Minibinder design against GvpU

The target was GvpU, a gas vesicle accessory protein from Enterobacteriaceae. Its sequence, which may be one domain of the protein, was: MEEVEKIEAPESEMELQNVVSHKIKDRDLVLLVRMANAGVEIGITLLSKGVMISGLLVSGKSYYEDCVKKMSAAGSTGQGISEYFSQAQELYEPSEDKEIPLNFLHLKDAVILTGQNRTSYNGAIFRIKIEEIDGFFIGNIQA

The site had a hydrophobic middle formed by Leu31, Leu32, Met35, Ala38, Val40, Ile42, Phe136 and Ile138. Around this lay the charged Arg27, Asp28 and Arg34, the backbone at Gly39, and a loop running from Pro94 to Glu96. All structures and effects on binding described here were computed by a structure prediction model, and none were measured.

The starting design was a 78-residue minibinder that met the site with its first and third helices: SDEEEEFYQMLEEALPLLIRAKLSGDPDDIRELLDYVLEVLRLKEEYMREQGDNTPTDIMIYQRIQIFVQAAEKLENQ

Each variant was made from, and compared with, the best design up to that point, called the parent sequence. Swaps were always in the binder, and the residues named as their contacts belong to the target.

The first variant combined Leu11 to Tyr, Leu15 to Asn, Ile19 to Leu and Ala71 to Met. Leu11 had rested on Leu31, Leu15 on Leu31, Arg34 and Met35, Ile19 on Pro94 and Ser95, and Ala71 on Val40. It came out far behind in the prediction. The model could not place it reliably, perhaps because a polar Asn and the larger Tyr and Met fitted the hydrophobic surface poorly.

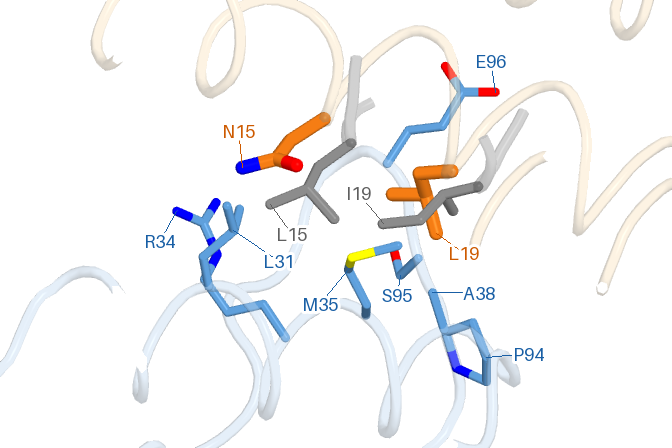
Leu15 to Asn and Ile19 to Leu on the parent's pose, with old side chains gray, new ones orange and target residues, including Leu31, Met35 and Pro94, blue. The close-ups each come from a single predicted structure, whose polar contacts are dashed; only those that persist from model to model count as bonds in the text.

Tyr8 to Glu, Ile19 to Lys, Arg20 to Asn and Arg64 to Ala came next. Tyr8 had touched Arg27 and Ile19 the Pro94 loop. Arg20 had formed a salt bridge with Glu96, and Arg64 one with Asp28 while lying against Leu32 and Ile138. Predicted affinity was much lower. No dependable pose emerged, plausibly because packing and charge pairing were removed together.

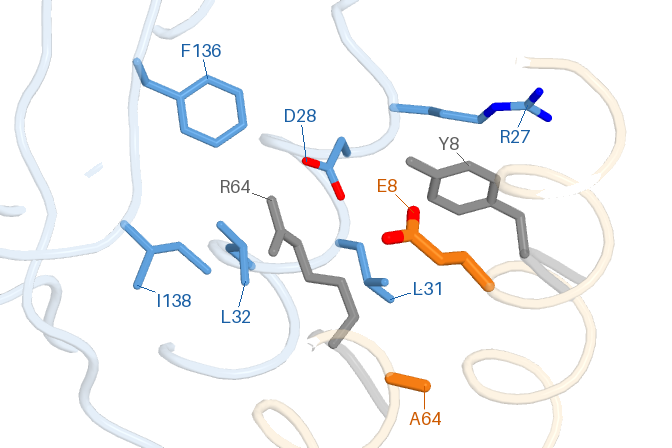
Arg64 to Ala and Tyr8 to Glu on the parent's pose, near target Arg27, Asp28, Leu32 and Ile138.

Leu11 to Met was paired with Lys22 to Arg, changing the residue on Leu31 and the one beside Ala38 and Gly39. The pair was predicted to be very helpful and became the parent sequence. Met11 stayed on Leu31, while Arg22 hydrogen-bonded to the backbone of Ala38 and Gly39. Binder Glu12 also gained a salt bridge with Arg34. Arginine's broad guanidinium group can donate to neighboring carbonyls at once, which may explain the gain, though neither swap was tested alone.

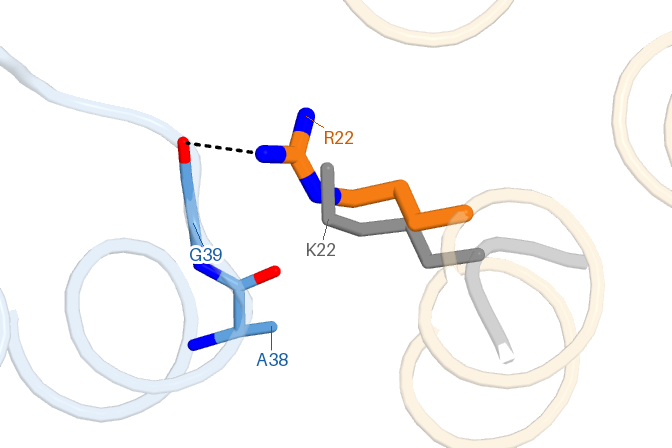
Lys22 to Arg beside target Ala38 and Gly39.

Arg22 to Gln altered that backbone-bonding residue, alongside Asp28 to Ala in the binder's second helix, which had no steady contact. This variant was predicted to bind more weakly. Gln22 kept the bond to Ala38 but not to Gly39, and binder Glu12 lost its salt bridge. The shorter amide was probably an incomplete substitute for arginine.

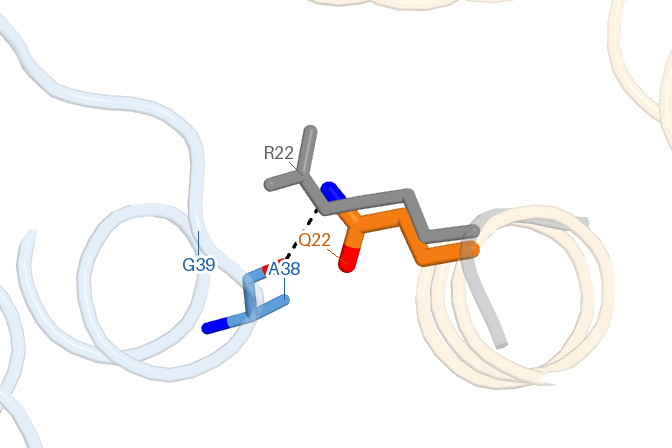
Arg22 to Gln beside target Ala38 and Gly39.

Leu15, then on Arg34 and Met35, was changed to Phe, and Arg20, the partner of Glu96, to Asn. The swaps were predicted to destabilize the complex greatly. Phe15 kept its neighbors and added Leu31, but Asn20 only grazed Glu96. The lost salt bridge was a likely cost, although the bulky ring may also have contributed.

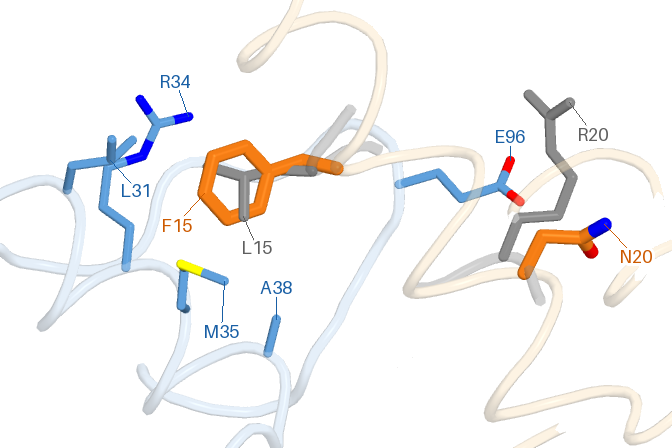
Leu15 to Phe and Arg20 to Asn, with target Leu31, Arg34, Met35 and Glu96.

Gln9 to His and Leu18 to Val changed a residue that brushed Arg27 and one that sat on Val40. Predicted affinity was lower. His9 remained peripheral, Val18 hardly reached Ala38 or Val40, and binder Arg22 lost its bond to Gly39. Valine was probably too short to fill this spot.

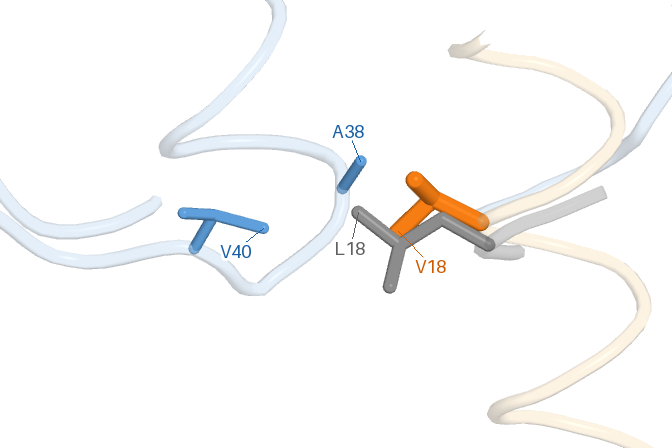
Leu18 to Val near target Ala38 and Val40.

Another variant carried Leu15 to Arg, Met60 to Thr, Ile67 to Leu and Ala71 to Glu. The old residues had covered Arg34 and Met35, Asp28, Met35 and Val40, respectively. The set was predicted to be very harmful. Its position on the target was uncertain. Likely problems were a positive charge next to Arg34 and a carboxylate against the hydrophobic Val40.

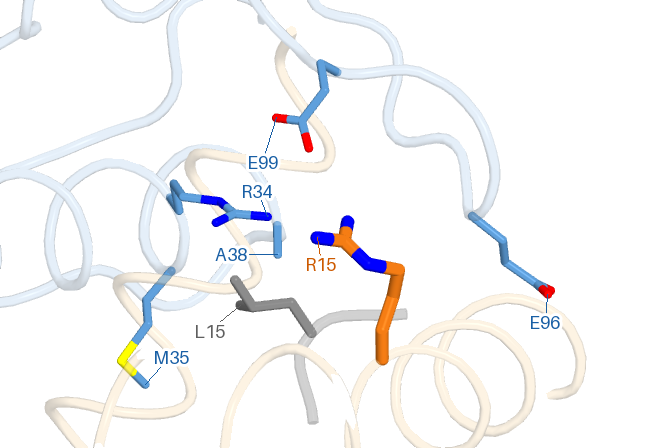
Leu15 to Arg on the parent's pose, near target Arg34 and Met35.

Leu23 to Val, Asp28 to Ala, Tyr62 to His and Arg64 to Ile were tried together. Leu23 had skimmed Pro94, and binder Asp28 and Tyr62 had no steady contacts. Arg64 had touched Ile138 and formed a salt bridge with target Asp28. The variant came out ahead in the prediction and became the parent sequence. Ile64 lay against target Asp28 and Leu31, and binder Met60 gained Phe136, while the other new residues made little or no contact. Compact hydrophobic packing may have been worth more than the salt bridge, but no swap was isolated.

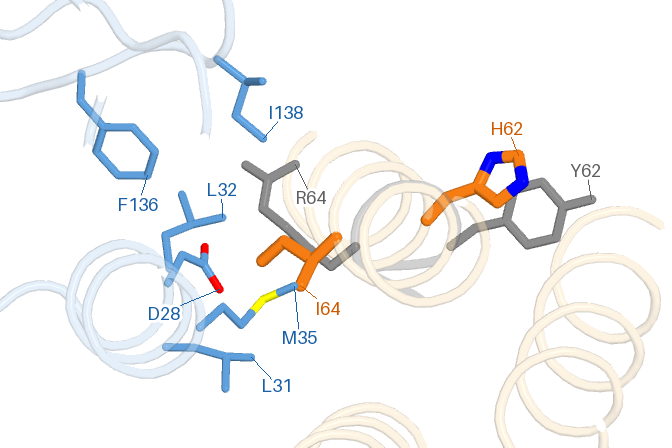
Arg64 to Ile and Tyr62 to His, with target Asp28, Leu31, Phe136 and Ile138.

Glu5 to Trp, Tyr8 to Trp, Leu15 to Glu and Arg22 to Ser all fell in the first helix. Glu5 had paired with Arg27, Tyr8 had hydrogen-bonded to target Asp28, Leu15 had covered Leu31, Arg34 and Met35, and Arg22 had held the Ala38 and Gly39 backbone. The prediction was for weaker binding. The pose shifted, with Trp5 off the target, Trp8 on Arg27, Ser22 against Ala38 and Pro94, and Glu15 near the like-charged Glu99. Losing several polar anchors probably let the helix slide.

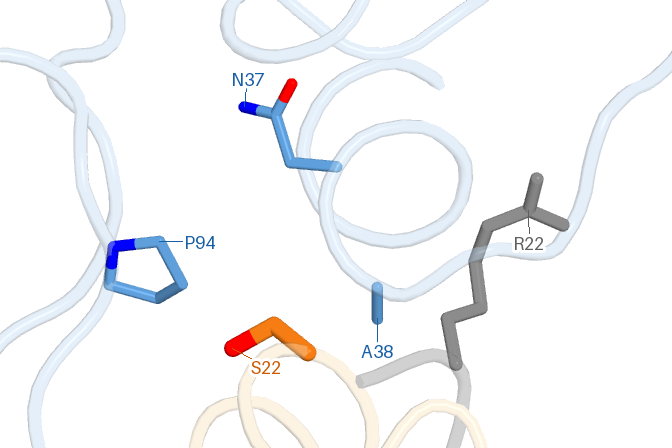
Arg22 to Ser near target Asn37, Ala38 and Pro94, with the parent laid onto the new pose.

Met10 to Leu and Asp29 to His involved positions with no lasting target contact. They were predicted to be harmless but no real help, and the parent sequence was retained. The new residues also stayed clear of the target, which presumably explained the similar result.

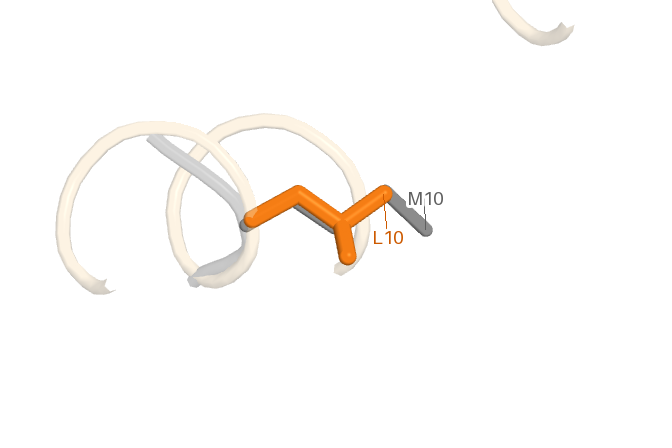
Met10 to Leu, with no target residue close enough to be drawn.

Gln9 to Met, Arg22 to Leu, Gln63 to Phe and Ile64 to Tyr followed. Gln9 had no steady partner, Arg22 had bonded to the target backbone, Gln63 had touched Ile138, and Ile64 had met Asp28 and Leu31. This variant was predicted to bind far more weakly, and its pose was unresolved. A leucine side chain cannot donate hydrogen bonds, and the adjacent rings may have crowded the third helix against the target.

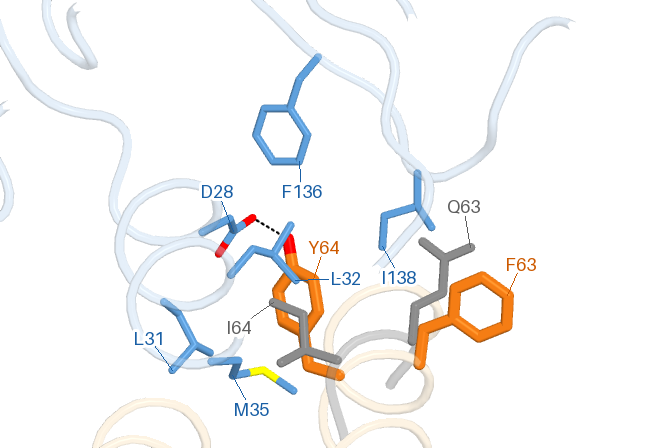
Ile64 to Tyr and Gln63 to Phe, with target Asp28, Leu31 and Ile138.

Ile19, on Pro94 and Ser95, was shortened to Ala, while Ala71, on Val40, became Ser. The pair came out behind in the prediction. Ala19 no longer held the loop, and binder Arg20 lost its packing against Glu96. Ser71 still met Val40. The loop probably needed a larger side chain, though a hydroxyl against valine may also have cost something.

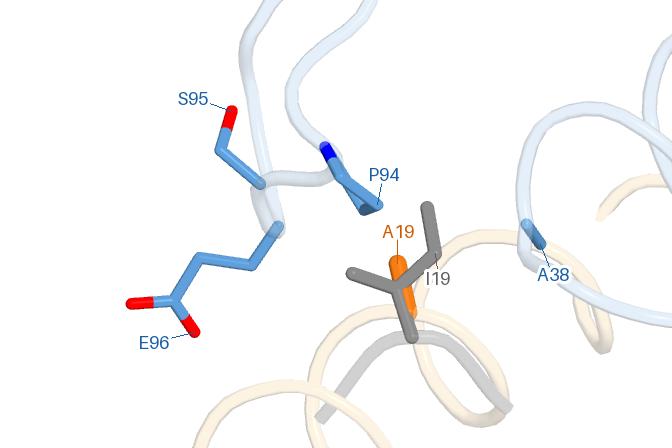
Ile19 to Ala near target Pro94, Ser95 and Glu96.

Tyr8 to Ser, Val23 to Leu, Met60 to Gln and Phe68 to His made up another variant. Tyr8 had contacted Arg27 and Asp28, Val23 had grazed Pro94, Met60 had spanned Asp28, Phe136 and Ile138, and Phe68 had rested on Met35. Predicted affinity was far lower. The model found no trustworthy arrangement, possibly because both contacting helices lost nonpolar surface.

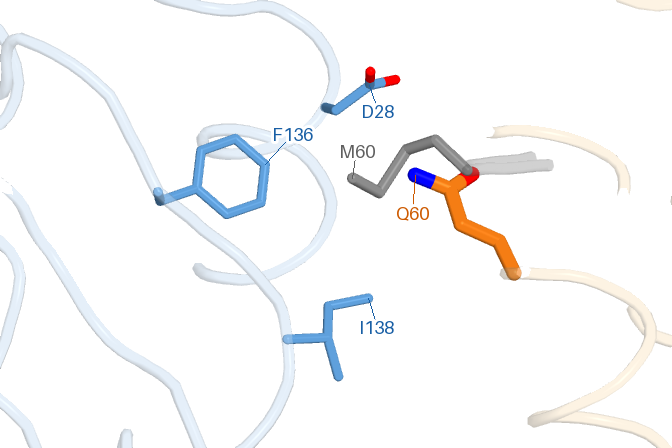
Met60 to Gln on the parent's pose, near target Asp28, Phe136 and Ile138.

Glu5 to Gln, Tyr8 to Leu, Arg20 to Leu and Arg22 to Glu changed the polar partners of Arg27, Asp28, Glu96 and the Ala38 and Gly39 backbone, respectively. Together they were predicted to be severely harmful. No credible pose remained, suggesting that the hydrophobic contacts alone could not fix the binder's orientation.

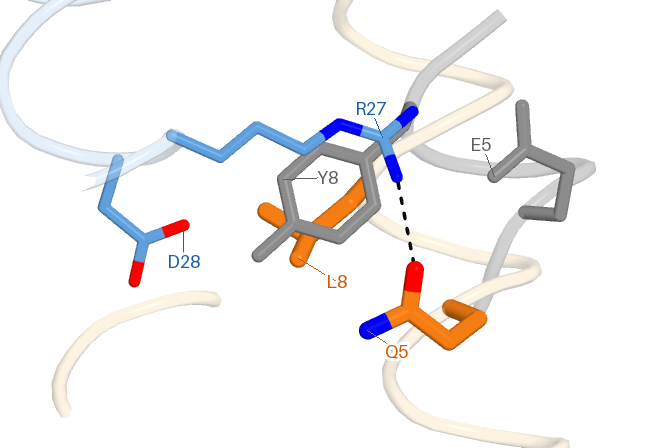
Tyr8 to Leu and Glu5 to Gln near target Arg27 and Asp28.

Arg22 to Glu was also tried with Ile67 to Phe. Arg22 had bonded to Ala38 and Gly39, and Ile67 had nestled among Met35, Ile42 and Ile138. A strongly destabilized complex was predicted. Glu22 scarcely reached the backbone, and Phe67 kept Ile42 and Ile138 but lost Met35. A carboxylate cannot donate to carbonyls, and the flat ring may have fitted less well than the branched chain.

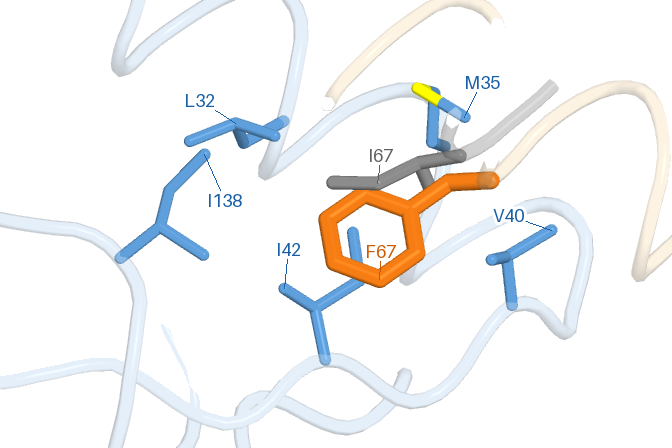
Ile67 to Phe among target Met35, Ile42 and Ile138.

Leu15 to Glu and Arg22 to Gln replaced the residue covering Leu31, Arg34 and Met35 and the one bonding to Ala38 and Gly39. The variant fell behind in the prediction. The pose moved, Glu15 formed a salt bridge with Arg34, and Gln22 lay against Asn37, Ala38, Pro94 and Ile100. Binder Tyr8 lost its hold on target Asp28. The new charge pair apparently did not repay the lost packing and hydrogen bonds.

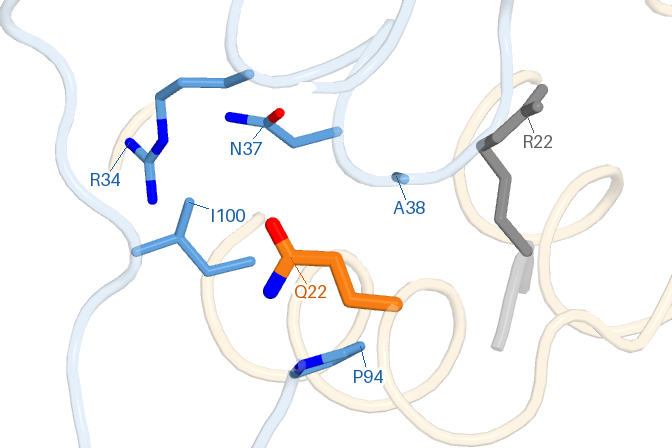
Arg22 to Gln near target Asn37, Ala38, Pro94 and Ile100, with the parent laid onto the new pose.

The best design overall carried Leu11 to Met, Lys22 to Arg, Leu23 to Val, Asp28 to Ala, Tyr62 to His and Arg64 to Ile. It had a confidently modelled interface and was predicted to bind much more tightly than the starting design: SDEEEEFYQMMEEALPLLIRARVSGDPADIRELLDYVLEVLRLKEEYMREQGDNTPTDIMIHQIIQIFVQAAEKLENQ

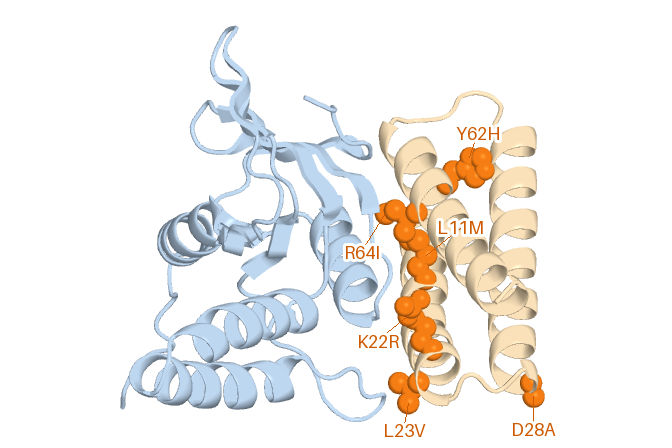
The final complex, with the target pale blue, the binder pale orange and the side chains that differ from the start as orange spheres.

The predictions favored a hydrophobic center of moderate side chains. Binder Met11, Leu15 and Ile64 covered Leu31, Ile67 and Phe68 met Met35, Met60 reached Phe136 and Ile138, Leu18 and the small Ala71 sat on Val40, and Ile19 held the Pro94 loop. At the rim, they favored binder Glu5 against Arg27, Tyr8 bonding to Asp28, Arg20 against Glu96, and Arg22 donating to the Ala38 and Gly39 backbone. Every variant that replaced Leu15 or Arg22 came out behind, though always with other swaps present. On that same combined evidence, the things to avoid were polar or charged residues in the center, new aromatic rings at binder positions 11, 15, 63, 64 and 67, shorter side chains at 18 and 19, and an acid at 22.